Reading a Binding Site Through Its Variants: A Minibinder Against a TonB C-Terminal Domain

A phenylalanine sits exposed on a helix of this target, an oily aromatic ring among charged and polar neighbors. A binder has to cover that ring and also satisfy the charges around it. The target is a TonB C-terminal domain-containing protein from Bacteroidota, and the binder is a 64-residue minibinder.

Target sequence: MNIKNFTKVFLIFSIMLVSFNSFSQKKQILTEEEQVQEEVGKEIETAFKSEAFLKKMSKKFPTIKGYVVTDISVVQNGKIATFFKVDSDIKDNDFFEFLSDYLLNYKFNFKLPKQQKYKIRQTIEI
Starting binder sequence: QYLIFDDNYFYYYTIPKKDGGYLYVAKIENDDGIFMKVEYDDLDELLDEIKEEFDADEYIEFLD

The phenylalanine is target F96. Its helix also carries N93, E97, S100, D101 and L104. Beside it lie target strands with T82, F83, F84 and K85, and a basic patch formed by K117 and K119. The binder meets this surface with its strand 3 (K27, E29), its strand 4 (G33 to Y40) and its helix 1 (E49 to F54).

Every structure and ranking here is a model's prediction, not a laboratory measurement. Whether any of these designs really binds is unknown. Each variant is compared with the parent sequence, meaning the best design so far.

Q: Take E29Q, E52K and F54M together. In the parent sequence, binder E29 rests against target N93 with its charge near E97, a like charge. E52 only grazes K117, and F54 lies on F84. What do these replacements do?

A: The variant ranks far worse, and the parent sequence stays. Q29 and M54 hold no steady contact with the target, and K52 sits near K117. Binder V38 and E53 also let go of T82 and F84. A likely contributor is charge: K52 brings a positive group toward a positive lysine.

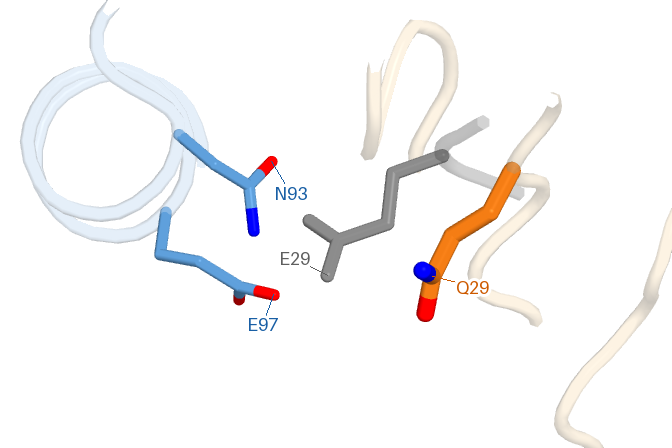
E29Q near target residues N93 and E97, with the old side chain gray, the new one orange and the target's residues blue. Throughout, dashed lines are the polar contacts of just the one model drawn; the text goes by what most predictions agree on, which may be fewer bonds.

Q: Next come E29I, F35L and E39D. Binder F35 is the residue that covers target F96, and it also touches F83, K85, E97 and S100 while its backbone pairs with K85. E39 pairs with A81 through its backbone and rests on L104. Can smaller or oilier side chains do these jobs?

A: Predicted binding is much weaker, so nothing is carried forward. The model finds no pose it trusts, which leaves no new contacts to read. Leucine lacks the aromatic ring that F35 lays against F96, and that may be part of the loss.

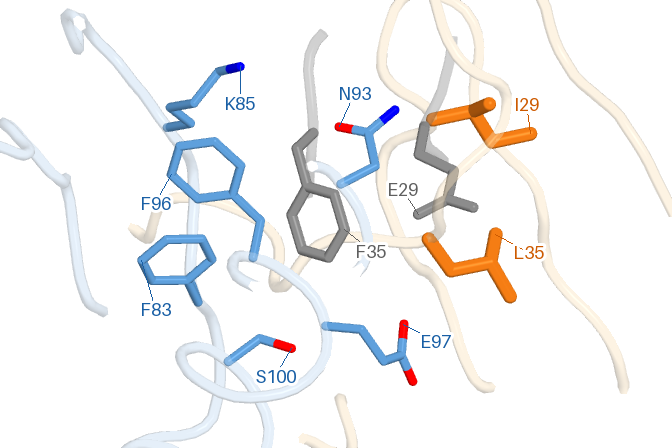
F35L and E29I, the variant laid onto the earlier design's pose, with target residues F83, K85, N93, F96, E97 and S100.

Q: Consider E29Q, E39K and E49R. Binder E49 hydrogen-bonds target S73 and T82 and forms a salt bridge with K117. E29 and E39 make the contacts already described. What follows when two acids become bases?

A: This variant comes out behind in the prediction, and the parent sequence is kept. K39 does well locally: it keeps the A81 pairing and the L104 contact, and its side chain adds a hydrogen bond to the backbone of L104. Q29 finds nothing steady, R49 merely brushes S73 and T82, and F35 loses F83 and F96. The likely problem is R49, whose positive charge cannot pair with K117.

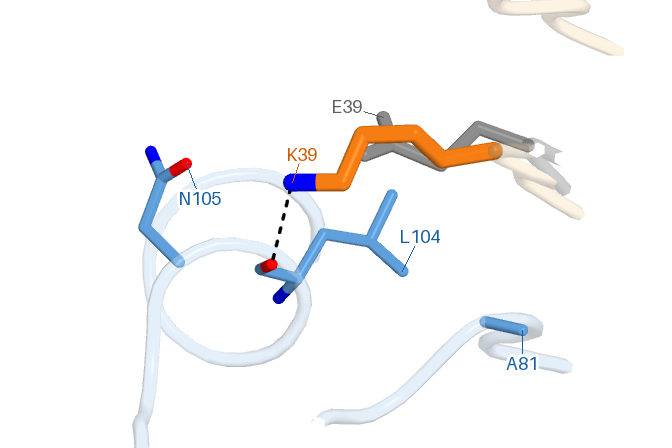
E39K with target residues A81, L104 and N105.

Q: Now try F35L, V38F and E53K. Binder V38 rests on target T82. E53 touches F84 and forms a salt bridge with K119, though D71, another acid, is close by. Does a larger residue at 38 make up for a smaller one at 35?

A: The variant ranks worse, and the parent sequence remains. L35 keeps its backbone pairing with K85 but now touches F84 instead of the F96 side of the site. F38 still rests on T82, and K53 lies near K119. Neighboring I34 takes up contact with F96. Two positive charges facing each other at K53 and K119 probably cost something.

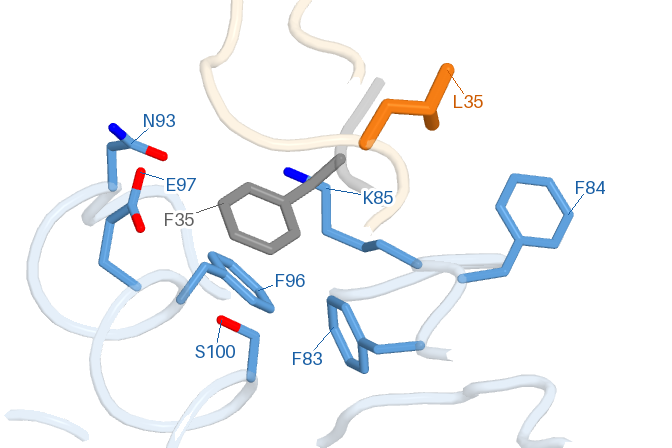
F35L with target residues F83, F84, K85, N93, F96, E97 and S100.

Q: What about F35Y, M36L and E49S? Tyrosine keeps the aromatic ring of F35 and adds a hydroxyl. Binder M36 touches target T82 and F84, and E49 holds S73, T82 and K117.

A: Predicted binding is greatly reduced, and the parent sequence stands. Y35 keeps the K85 backbone pairing but packs on F84, no longer on F96. L36 keeps F84 and loses T82, while S49 retains only a hydrogen bond to T82. Binder D32 gains a salt bridge with K91. Serine has no charge to offer K117, a plausible part of the cost.

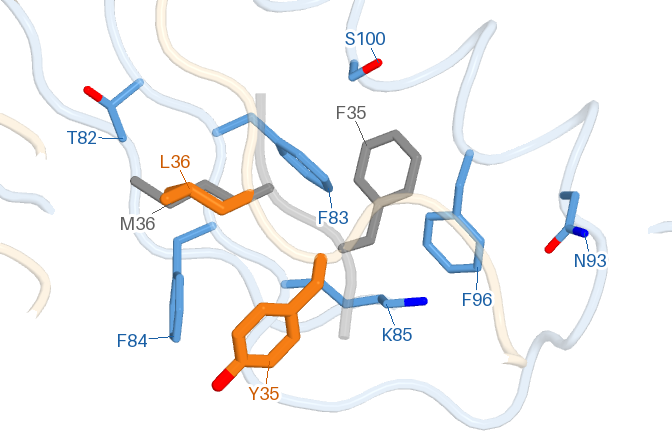
F35Y and M36L with target residues T82, F83, F84, K85, N93, F96 and S100.

Q: The next set is K27L, E49S and E53V. Binder K27 forms a salt bridge with target E97, E49 one with K117, and E53 one with K119. How does the interface manage without all three charges?

A: It ranks far worse, and the parent sequence holds its place. The whole pose shifts. L27 has no steady contact, S49 hardly reaches T82, and V53 keeps only its contact with F84. The simplest inference is that the target's charged groups lose their partners.

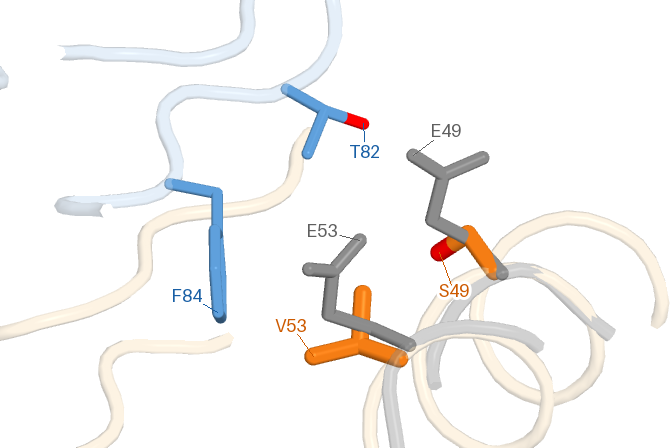
E49S and E53V, the old binder laid onto the new pose, with target residues T82 and F84.

Q: Turn to G33H, M36V and K37R. Binder G33 gives a backbone hydrogen bond to target K85, and M36 touches T82 and F84. K37 pairs with F83 through its backbone, forms salt bridges with E97 and D101, and rests on S100 and L104. Is arginine, also positive, an even trade?

A: The variant falls far behind in the prediction, so the parent sequence is unchanged. No dependable pose emerges, and the K37R swap cannot be judged alone. Histidine is much bulkier than glycine, so crowding at position 33 is one possible reason.

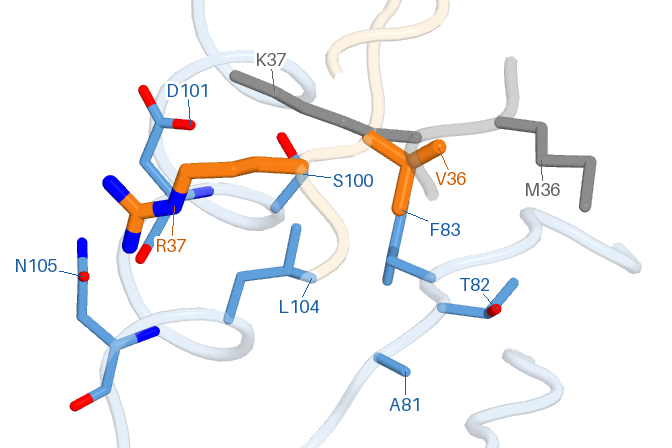
K37R and M36V, the variant laid onto the earlier design's pose, with target residues A81, T82, F83, S100, D101, L104 and N105.

Q: With strand 4 left alone, what do E49H and E53V do? In the parent sequence these two binder acids face target K117 and K119, and they also touch T82 and F84.

A: Predicted binding is far weaker, and neither replacement is kept. The model offers no pose worth reading. Both changes take a firm negative charge away from the lysines, which probably matters.

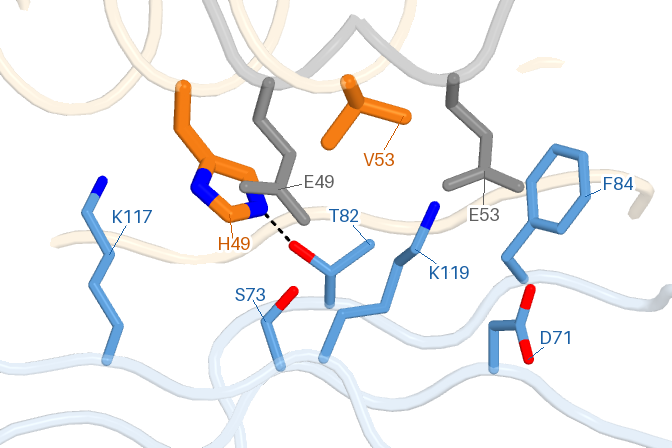
E49H and E53V with target residues D71, S73, T82, F84, K117 and K119.

Q: M36L and E49D are both gentle replacements. One swaps an oily side chain for another at target T82 and F84. The other shortens an acid that holds S73, T82 and K117. Is gentle enough?

A: This pair ranks far worse, and the parent sequence carries on. Again there is no reliable pose. The contacts do not explain so large a drop, since both replacements keep the general character of the old residue.

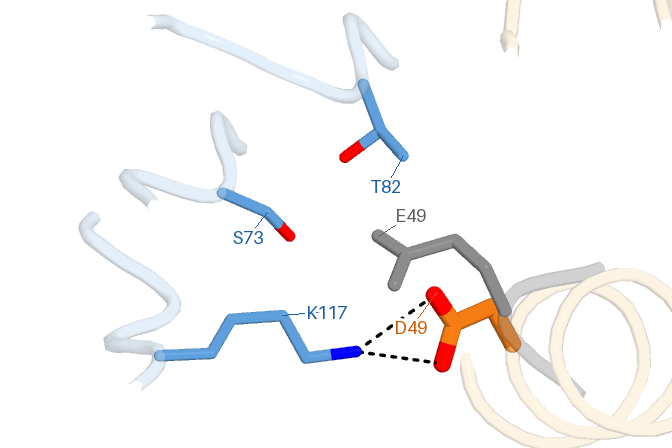
E49D with target residues S73, T82 and K117.

Q: How about K27H with E39F? Binder K27 pairs with target E97, while E39 pairs with A81 through its backbone and rests on L104.

A: The prediction puts this variant well behind, leaving the parent sequence in place. No confident arrangement comes back. Histidine is often uncharged near neutral pH, so it may be a weaker partner for E97, but the two effects cannot be separated.

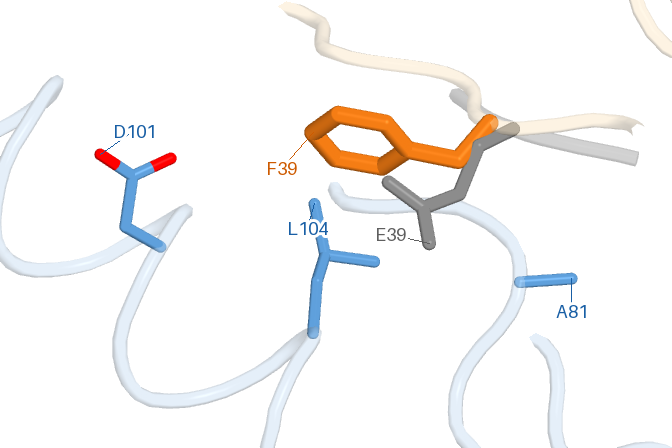
E39F with target residues A81, D101 and L104.

Q: Here K27R keeps a positive charge facing target E97, E29P replaces the residue resting on N93, and E53R reverses the charge facing K119. What is the sum?

A: Predicted binding is reduced by a wide margin, and the parent sequence is retained. The pose is too uncertain to read. Proline lacks the backbone N-H that strands use for hydrogen bonding, so E29P may disturb strand 3.

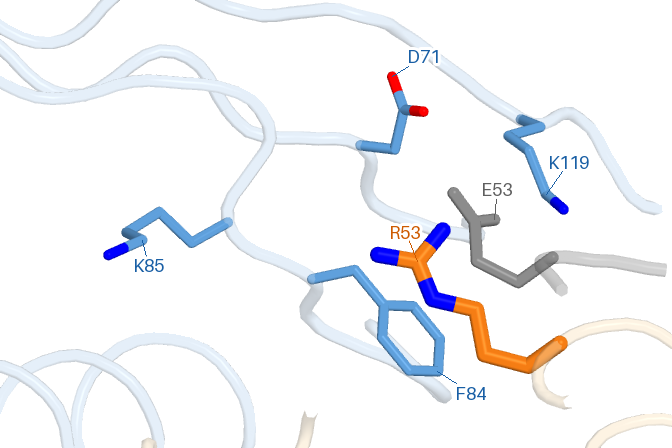
E53R with target residues D71, F84, K85 and K119.

Q: Now M36L goes in with K37F. Binder K37 faces target E97 and D101 and also rests on S100 and L104. Could an aromatic ring serve there instead?

A: It ranks far worse, and the parent sequence stays as it is. The prediction gives no trustworthy contacts. Phenylalanine cannot form a salt bridge with either acid, a likely share of the loss.

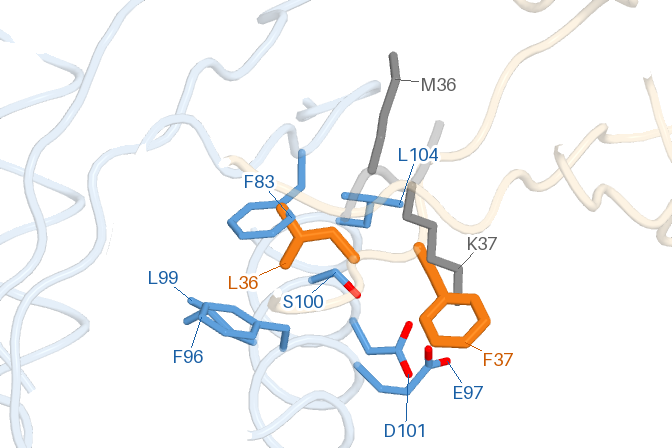
K37F and M36L, the variant laid onto the earlier design's pose, with target residues F83, F96, E97, L99, S100, D101 and L104.

Q: Consider E39I, Y40N and E49K. Binder Y40 packs against target V75 and A81, E39 rests on L104, and E49 pairs with K117. What happens at this end of the site?

A: The variant comes out far behind, so the parent sequence is still the one to beat. No pose is settled. K49 would face K117 with the same charge, which probably counts against it.

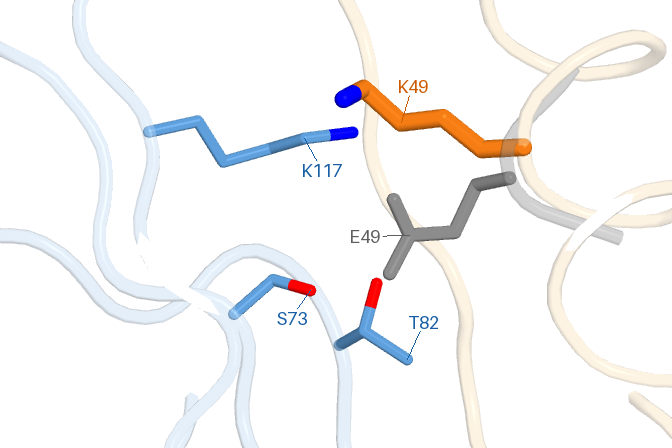
E49K, the variant laid onto the earlier design's pose, with target residues S73, T82 and K117.

Q: E29N and E53S both trade an acid for a smaller, neutral polar residue. Binder E29 touches target N93 near the like charge of E97. E53 pairs with K119 and touches F84, but sits near the acid D71. Is each acid worth more than the repulsion it risks?

A: This variant ranks better and becomes the new parent sequence, with both replacements carried forward. N29 lightly touches N93 and E97, and S53 lightly touches F84 and K119. Binder E49 now also pairs with K119, and E52 pairs with K117. Relief of like charges near E97 and D71 is a reasonable inference, though the two changes are not separated.

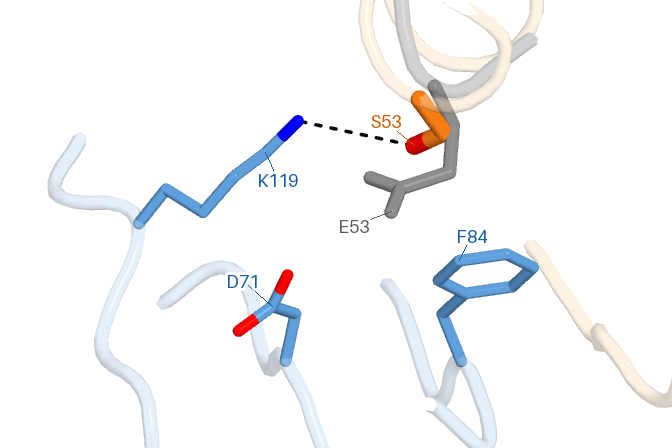
E53S with target residues D71, F84 and K119.

Q: On this new parent sequence, try M36N and K37M. Binder M36 still lies on target T82 and F84, and K37 pairs with D101 and rests on L104. What if the oily and charged positions trade character?

A: Predicted binding is much weaker, and the parent sequence keeps N29 and S53 only. No pose can be trusted. Methionine has no charge for D101, and that may contribute.

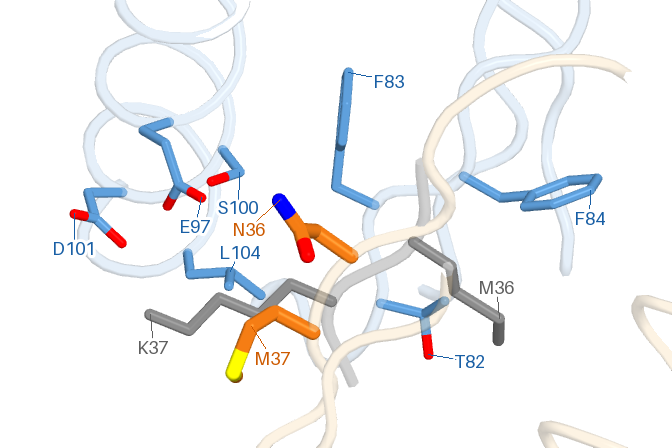
K37M and M36N, the variant laid onto the earlier design's pose, with target residues T82, F83, F84, E97, S100, D101 and L104.

Q: What do F35L, Y40R and E52M do together? Binder F35 covers target F96, Y40 packs on V75 and A81, and E52 now pairs with K117 and K119.

A: The set ranks far worse and is dropped. The model returns no usable contacts. E52M removes a negative charge from beside two lysines, one probable cost among three changes.

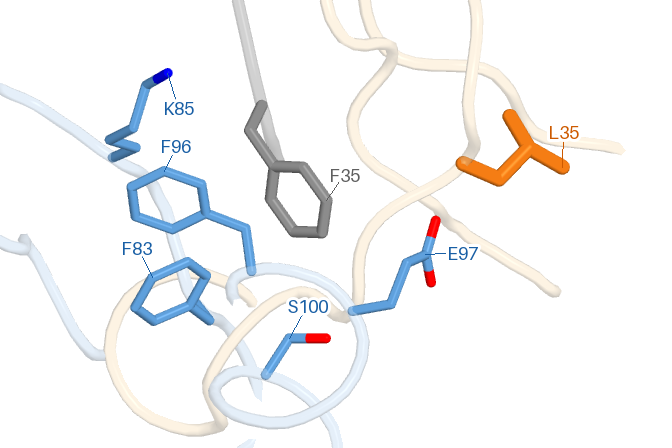
F35L, the variant laid onto the earlier design's pose, with target residues F83, K85, F96, E97 and S100.

Q: N29E restores the starting residue at position 29, alongside L3F and V25I. Binder L3 and V25 have no steady contact with the target, while N29 lightly touches N93 and E97. Does the old glutamate earn its place back?

A: The variant comes out behind in the prediction, and N29 stays in the parent sequence. E29 packs on N93 again, close to the like charge of E97, and E52 loses its salt bridge with K119. Repulsion from E97 may explain the result, although L3F and V25I could also play a part.

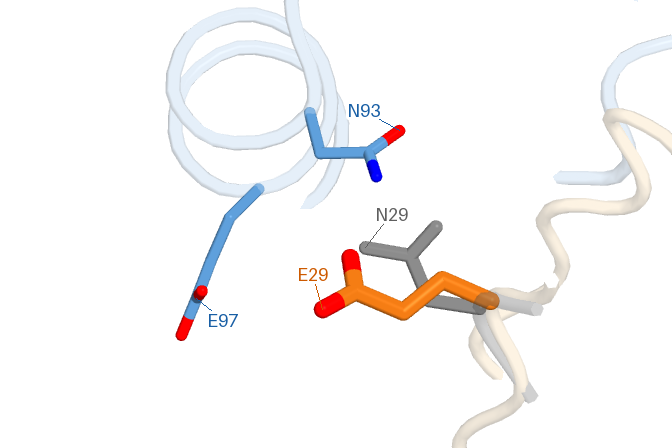
N29E with target residues N93 and E97.

Q: Last, V38A, E49D and A56S. Binder V38 rests on target T82. E49 holds S73 and T82 and pairs with K117 and K119. A56 touches nothing steadily. What does trimming two contact residues do?

A: Predicted binding is improved, and all three replacements join the parent sequence. A38 still rests on T82, and D49 keeps every contact E49 had. Nearby, K37 packs on S100 again and Y40 gains a hydrogen bond to T82 while leaving V75. These modest shifts do not clearly explain the gain.

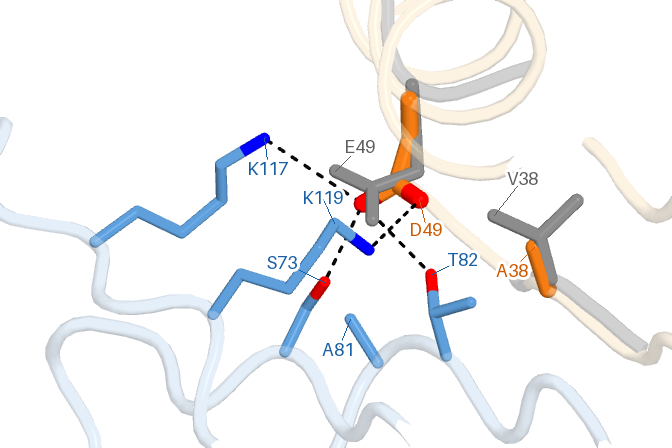
E49D and V38A with target residues S73, A81, T82, K117 and K119.

Q: One more: F35L, K37L and S53M. Binder F35 covers target F96, K37 pairs with D101, and S53 touches F84 and hydrogen-bonds K119. Can three oily side chains hold the site?

A: The variant ranks far worse, and the parent sequence is not replaced. No confident pose appears. Losing the charge opposite D101 is a likely factor.

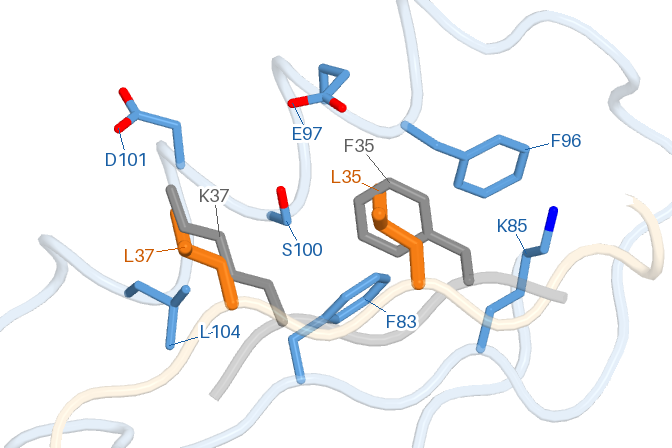
F35L and K37L with target residues F83, K85, F96, E97, S100, D101 and L104.

The best design overall is therefore the variant that added V38A, E49D and A56S to E29N and E53S. It ranks far better than the starting binder in the prediction.

Final binder sequence: QYLIFDDNYFYYYTIPKKDGGYLYVAKINNDDGIFMKAEYDDLDELLDDIKESFDSDEYIEFLD

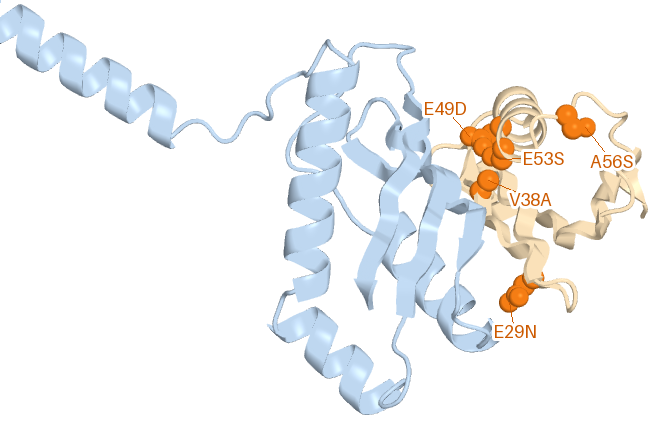
The whole final complex, target pale blue and binder pale orange, with the side chains that differ from the start as orange spheres.

What does this target want from a binder? At the center, the predictions favor phenylalanine at binder position 35, lying over target F96 and F83. Leucine and tyrosine there appear only in variants that rank worse, always with other replacements. Beside it, they favor lysine at 27 and 37, facing the acids E97 and D101. Every substitute tried at either position ranks far worse, even arginine, so positive charge alone may not be enough.

At position 29, a small neutral polar residue looks best: in the final model, N29 hydrogen-bonds both N93 and E97. Glutamate, glutamine, isoleucine and proline all appear in weaker-ranked variants. Keep an oily methionine at 36 against T82 and F84, and a small residue at 38, where alanine is accepted and phenylalanine is not clearly useful.

Facing K117 and K119, the predictions favor acids at 49 and 52. Aspartate at 49 fails alongside M36L but succeeds in the later background, so its value depends on its surroundings. Position 53 suits small, polar serine better than the basic or oily residues tried.

Above all, avoid placing positive groups near the lysines, or negative ones near E97. Because replacements almost always came in groups, treat each of these as a guide to test, not a settled rule.